Designing a minibinder for the Spiroplasma exodeoxyribonuclease 7 small subunit

The target, exodeoxyribonuclease 7 small subunit from Spiroplasma: MEQKNKSFEEILDELKTVVSELENNQLPLDLAIANFEKGINLTKQAEQQLQDIKNKVTKIVQDNKISDFSVNE

The starting binder, 73 residues long: MATKAEILSILESAYDSTESALDSSDDILSDIDSPDDSDSDDGDDDITEDVTQLADAFEIFRNKARGILEELE

Here is the predicted structure of the unmutated complex.
């Protein structure tokens, strides 16, 4: 049973799509702004998952030095 | 739909969020590529690739937001 709401890969895929659409300059300004809003939400979700990944990866260096700079608490 | 003030606010939020996310992704990539882990069995290279692609997307997203902000000045 592994149906997460949105996996890290799904968030990445959606963000890449948003970025690609913004780069193409095909969107009117209003639609570009909507894509930015979507990207902000995806970025926040991705940052949360990055913190989880960081915790798993940095457990060896999980002293006080590296994790101390986390602004997101 | 979107007013100039809303556009500026959204773009500033995108800039700030992606800066924070870039810091998080860079920390994770540095930990994965840490010297003492270079030969480790970090068999989840998918995470490294995903975080790298995410950081690329963040950077492009941030740069696009800044470019539009400069055009609105």
């Amino acid at each position: 049973m592994e149906q997460k709401n949105k996996s890290f890969e799904e968030i990445l895929d959606e963000l890449k799509t948003v970025v690609s659409e913004l780069e193409n300059n095909q969107l009117p300004l209003d639609l570009a702004i909507a894509n930015f809003e979507k990207g902000i939400n995806l970025t926040k979700q991705a940052e949360q998952q990055l913190q989880d990944i960081k915790n798993k990866v940095t457990k060896i260096v999980q002293d006080n030095k590296i994790s101390d700079f986390s602004v997101n608490e | 739909m979107a007013t100039k003030a809303e556009i500026l606010s959204i773009l500033e939020s995108a800039y700030d969020s992606t800066e924070s996310a870039l810091d998080s992704s860079d920390d994770i990539l540095s930990d994965i590529d840490s010297p003492d882990d270079s030969d480790s069995d970090d068999g989840d290279d998918d995470i490294t690739e995903d975080v790298t692609q995410l950081a690329d997307a963040f950077e492009i997203f941030r740069n696009k937001a800044r470019g539009i902000l400069e055009e609105l000045e």

The site is a long, helical surface of the target, where nonpolar residues such as L15, F36, I40, L50 and V57 lie among charged ones such as K16, E37, E47 and K54. The binder lays two helices along it. All structures and binding effects here are model predictions, and experiments might show otherwise. Each variant changes the binder and is compared with the baseline, the best design so far.

The first variant is D50E/L54I. In the binder's second helix, D50 and L54 both touch target F8 and L12, and L54 also reaches A46 and L50. Predicted affinity holds steady, and the starting design remains the baseline. E50 loses target L12 and sits near the like charge of E9, while I54 trades target L50 for L15. The reshuffling seems to bring no net gain.

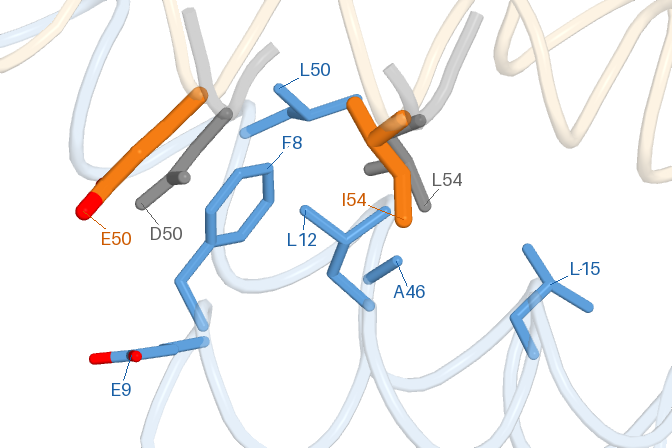
D50E/L54I beside target F8, E9, L12 and L15, with old side chains gray, new ones orange and target residues blue. Each close-up shows one of several predicted models, with close polar atoms joined by dashes; the discussion ignores those that don't recur across predictions.

In A2L/S17D/S25M/I60M, the old A2 grazes target D30, S17 grazes I40, T43, K44 and E47, and S25 brushes L50. Binder I60 rests on target V19 and E23. The variant is predicted to bind worse and is dropped. It has no reliable modelled placement, so contacts cannot explain the loss.

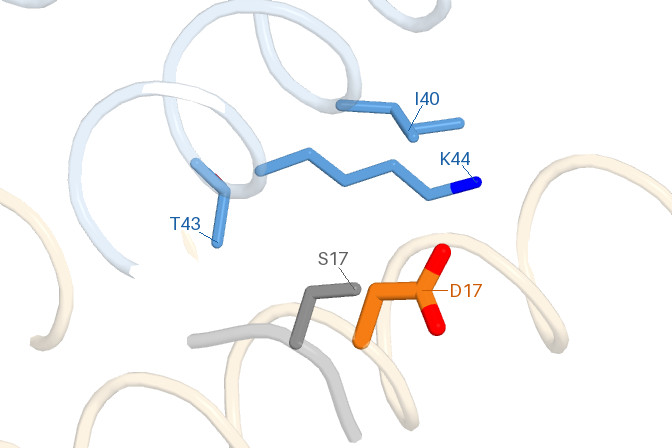
S17D beside target I40, T43 and K44.

M1Y/S17M/A57M/F58H alters the free M1, the lightly engaged S17, and A57 and F58, which share target L15. F58 also meets target T43 and A46. These changes are a predicted setback and are discarded. Again the complex is uncertain. Polar histidine may suit this largely nonpolar patch poorly, but its effect is not isolated.

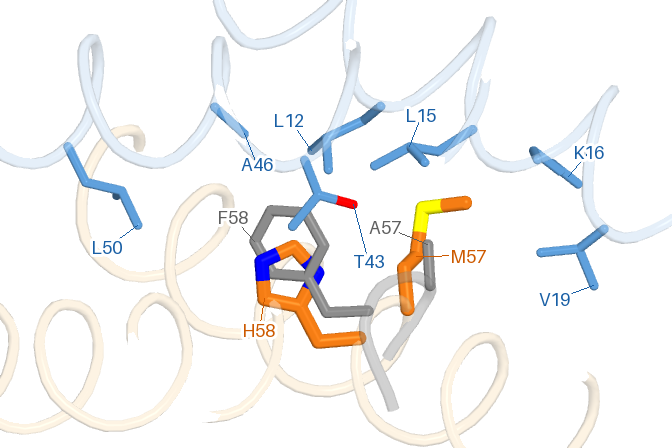
A57M/F58H near target L15, V19, T43 and A46.

S17V/A57L replaces two small residues, one skirting target T43 and its neighbors, the other touching L15. The pair favors binding in the model and enters the baseline. V17 now packs against target T43 and K44, and L57 spans L15, K16 and V19. Branched, nonpolar side chains probably fill spare room here, though neither change can be credited alone.

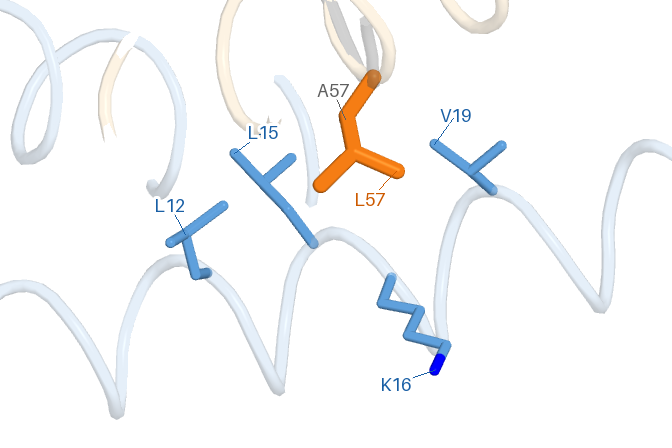
A57L with target L12, L15, K16 and V19.

Next comes I28V/I68L, where binder I28 lies against target L50 and K54, and I68 against F36. Benchmarked against the baseline, it ranks higher for predicted binding and takes its place. V28 adds target I53, whereas L68 only brushes L29 and F36. Binder K64 gains target E23 but loses a hydrogen bond to the L22 backbone. These mixed shifts offer no clear explanation.

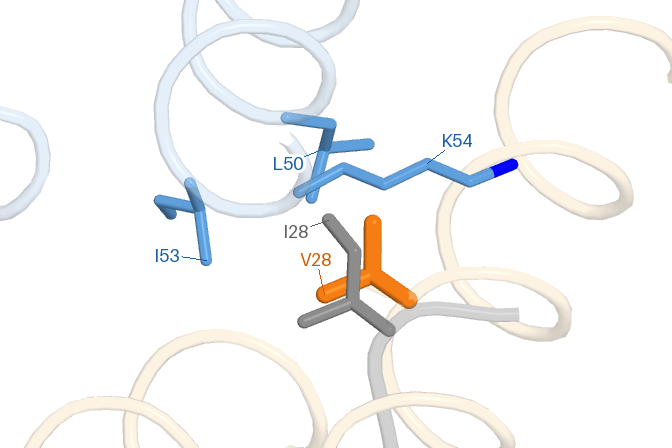
I28V with target L50, I53 and K54.

In A14Y/D36Q/I47M, the old A14 touches target I40, I47 touches I53, and the loop residue D36 has no lasting partner. Computed affinity declines, so the baseline stands. Q36 stays free and M47 keeps its partner. Y14 adds target F36 and E37, but binder I10 and L11 lose I33, and I10 also loses E37. The large ring may wedge its neighbors away from the target.

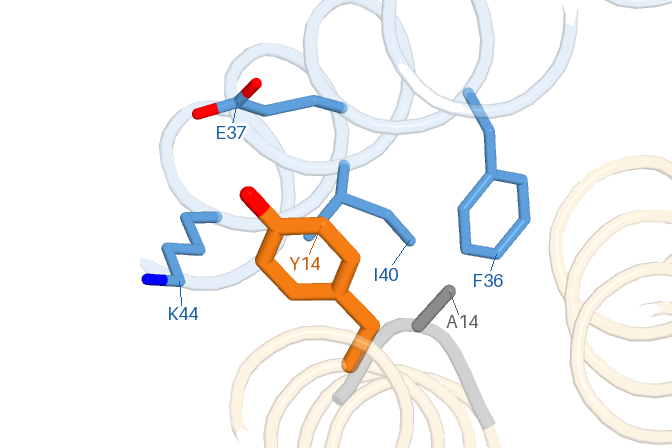
A14Y among target F36, E37, I40 and K44.

A2K/P35E/D44I/F58L changes three residues without steady partners, along with F58, which covers target L15, T43 and A46. The variant is expected to bind better and becomes the baseline. K2 meets target I33 and forms a salt bridge with E37, E35 reaches V61, I44 reaches I60, and L58 keeps L15 and T43. The gain plausibly comes from extending the interface at both ends.

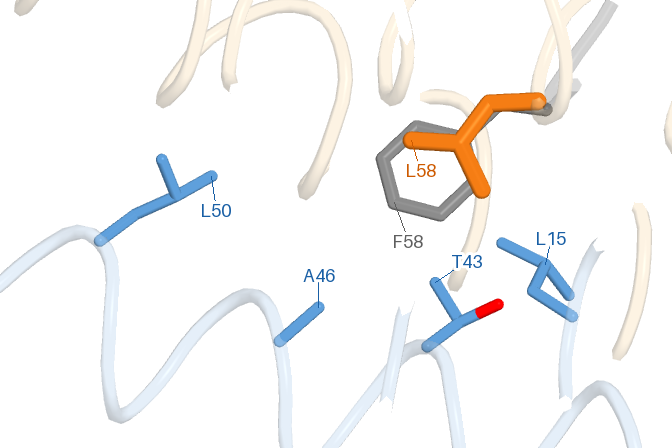
F58L near target L15, T43, A46 and L50.

L11S/A14F/E35Q/F61Y involves L11, on target I33 and F36; A14, on I40; E35, on V61; and F61, nestled among V18, L22, F36 and G39. The set is a setback for modelled binding and is left behind. F14 and Q35 keep their partners, and Y61 adds hydrogen bonds to the target backbone at F36 and I40. However, S11 loses contact and binder I10 slips off target I33. Lost nonpolar packing may outweigh the new bonds.

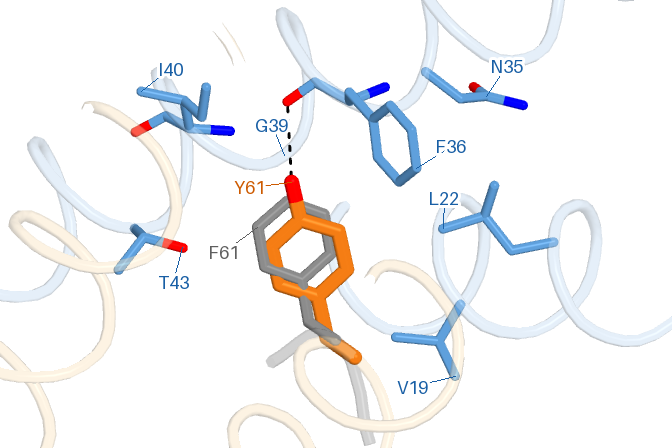
F61Y among target V19, L22, F36, G39 and I40.

In S38G/D50Q/E59K, only D50 starts with steady contacts, lying on target F8 and L12 close to the negative E9. The changes have a neutral influence on predicted binding and are not kept. G38 and K59 remain free, while Q50 preserves the packing without the charge. The repulsion it removes is probably minor.

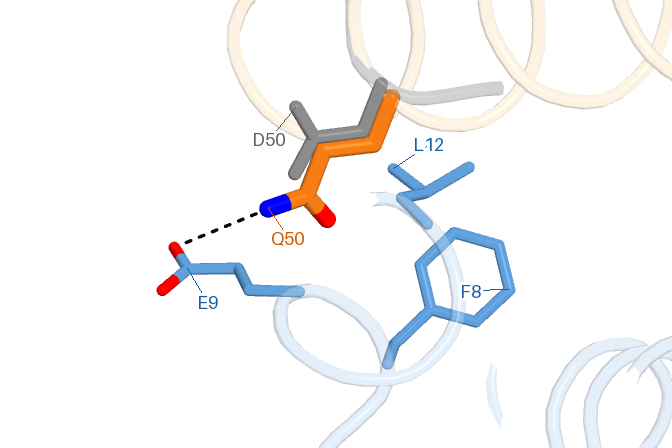
D50Q beside target F8, E9 and L12.

S34Y/K64F/L68Y replaces the unengaged S34, the K64 that lies across target L22, E23 and F36, and the L68 that skims L29, I33 and F36. It ranks about level in the predictions, leaving the baseline unchanged. Y34 finds no partner, F64 matches the lysine's contacts, and Y68 settles on target L29, A32 and F36. This edge appears to accept rings without rewarding them.

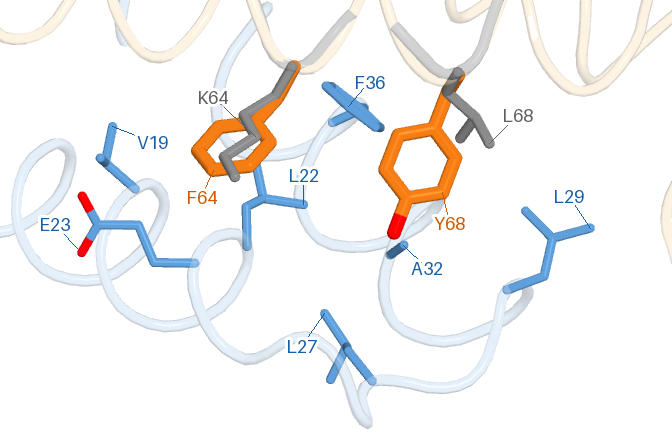
K64F/L68Y near target L22, E23, L29, A32 and F36.

In M1S/G43E/Q53E, M1 and G43 have no stable contacts, and Q53 leans on target K16. Predicted affinity improves, and all three changes are carried forward. S1 stays free, E43 forms a salt bridge with target K56 and touches I60, and E53 forms a salt bridge with K16. Pairing acids with the target's lysines is the likely benefit.

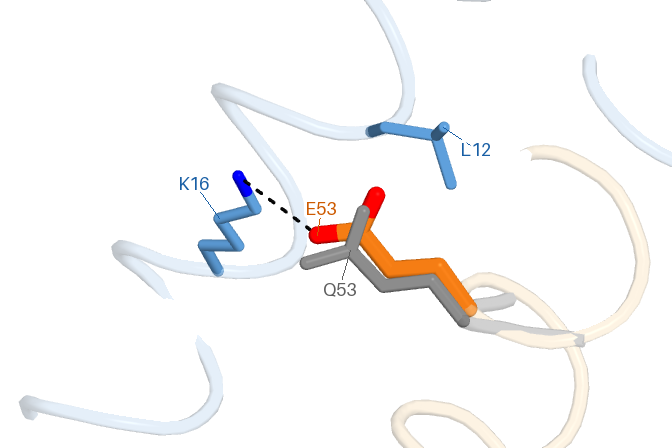
Q53E with target L12 and K16.

I10E/L11F/I32E alters the first helix, where I10 covers target I33 and E37, L11 covers I33 and F36, and I32 covers V57. The variant is predicted to bind far worse and is dropped. E10 faces the like charge of target E37, F11 keeps only F36, and E32 disengages. Binder S24 and D31 also lose their polar links to target E47 and K54. Replacing nonpolar contacts with acids probably loosens the whole helix.

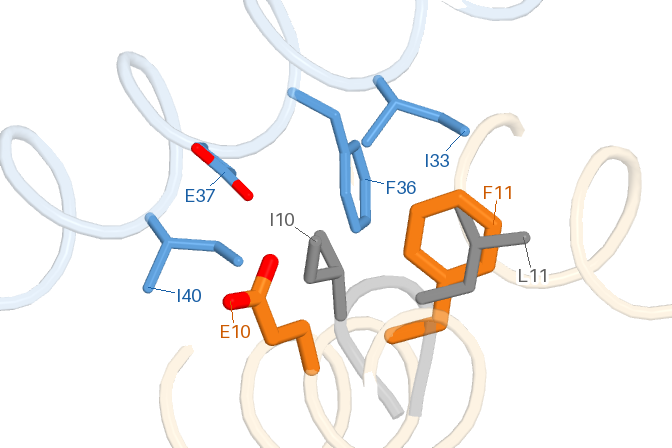
I10E/L11F near target I33, F36, E37 and I40.

V28A/V51R changes two valines, which touch target K54 and L50 respectively. Introduced together, they are a large predicted setback, and neither is kept. A28 only grazes target L50 and K54, R51 has no steady partner, and the salt bridge from binder D31 to target K54 disappears. Alanine may be too small here, and arginine too long and charged for the surface around target L50.

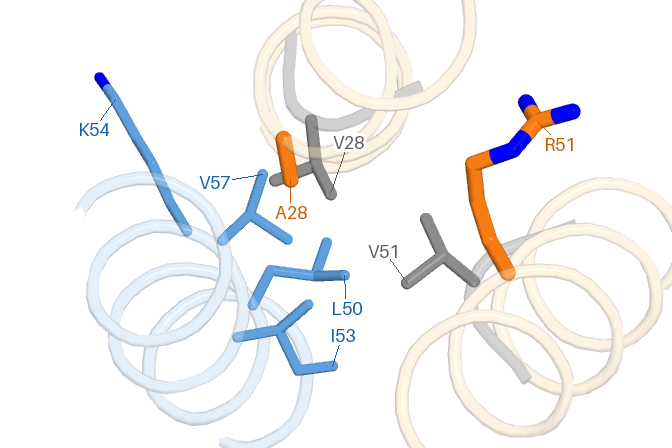
V28A/V51R near target L50, I53, K54 and V57.

In S1I/I10M/A21Y/F61L, the old S1 is free, I10 meets target I33 and E37, A21 meets E47, and F61 occupies the patch around V18, L22, F36 and G39. The combination strongly disfavors binding in the model and is discarded. I1 stays free, M10 keeps its partners, and Y21 adds target A46 and L50. L61 loses target V18 and L22, and binder L54 loses target L50. An underfilled patch at 61 and crowding at 21 could both contribute.

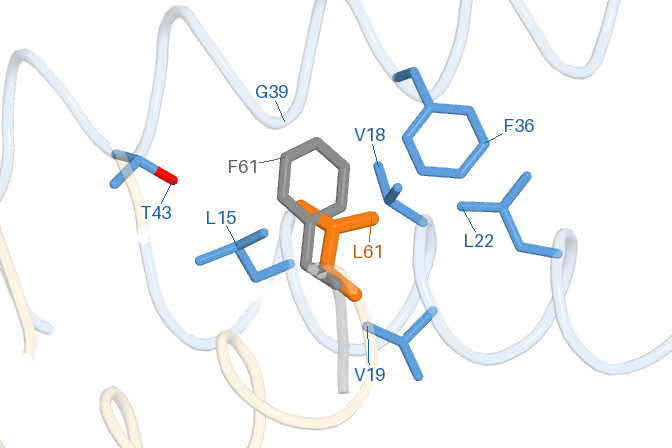
F61L among target V18, L22, F36 and G39.

I32V/D50Q/G67D alters I32, on target V57; D50, on F8 and L12; and the unengaged G67. Its computed binding ranks about equal to that of the baseline, which stays. V32 and Q50 preserve the old packing, and D67 finds no partner, so the interface seems little altered.

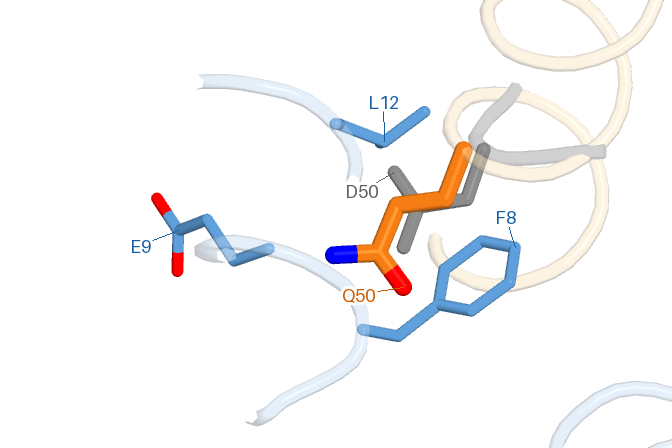
D50Q with target F8, E9 and L12.

I32V/D50Q repeats the changes facing target V57, F8 and L12 while leaving binder G67 alone. Expected affinity holds steady, and the pair is not adopted. Both residues keep their packing, binder E35 gains a hydrogen bond to target N64, and I44 loses target V57. Comparison with the previous variant suggests that G67D matters little.

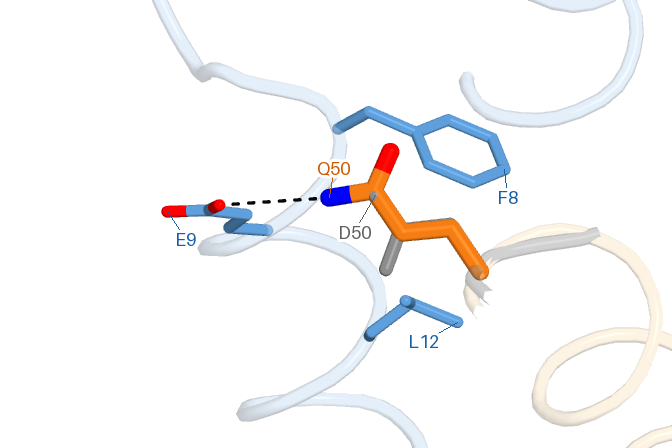
D50Q next to target F8, E9 and L12.

The best design overall is the baseline established by M1S/G43E/Q53E, which also carries S17V/A57L, I28V/I68L and A2K/P35E/D44I/F58L. It is predicted to bind far better than the starting binder, with a confidently modelled interface.

The final sequence: SKTKAEILSILESAYDVTESALDSSDDVLSDIDSEDDSDSDDEIDDITEDVTELADLLEIFRNKARGLLEELE

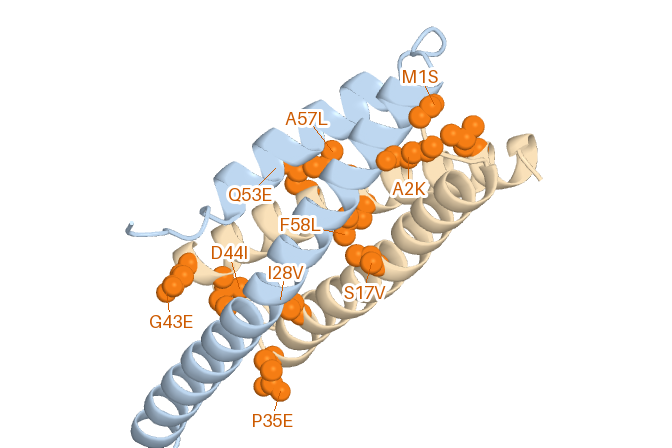
The final complex, with the target pale blue, the binder pale orange and side chains that differ from the start as orange spheres.

The predictions favor a continuous nonpolar strip with charge pairs along its edges, although grouped changes leave individual contributions uncertain. On the binder's first helix, that means aliphatic residues at 10 and 11 against target I33 and F36, valine at 17 against T43 and K44, valine at 28 beside K54, and isoleucine or valine at 32 against V57. On the second, it means branched nonpolar residues at 44, 47 and 51 along target L50 to I60, leucines at 54, 57 and 58 around target L12 and L15, and phenylalanine at 61 between target L22 and F36.

At the edges, the favored pairs are binder K2 with target E37, and binder D31, E43 and E53 with target K54, K56 and K16 respectively. Binder positions 50, 64 and 68 appear tolerant. The predictions argue against bulky rings at 14 and 21, charges at 10, 32 and 51, and side chains too small to maintain the packing at 11, 28 and 61.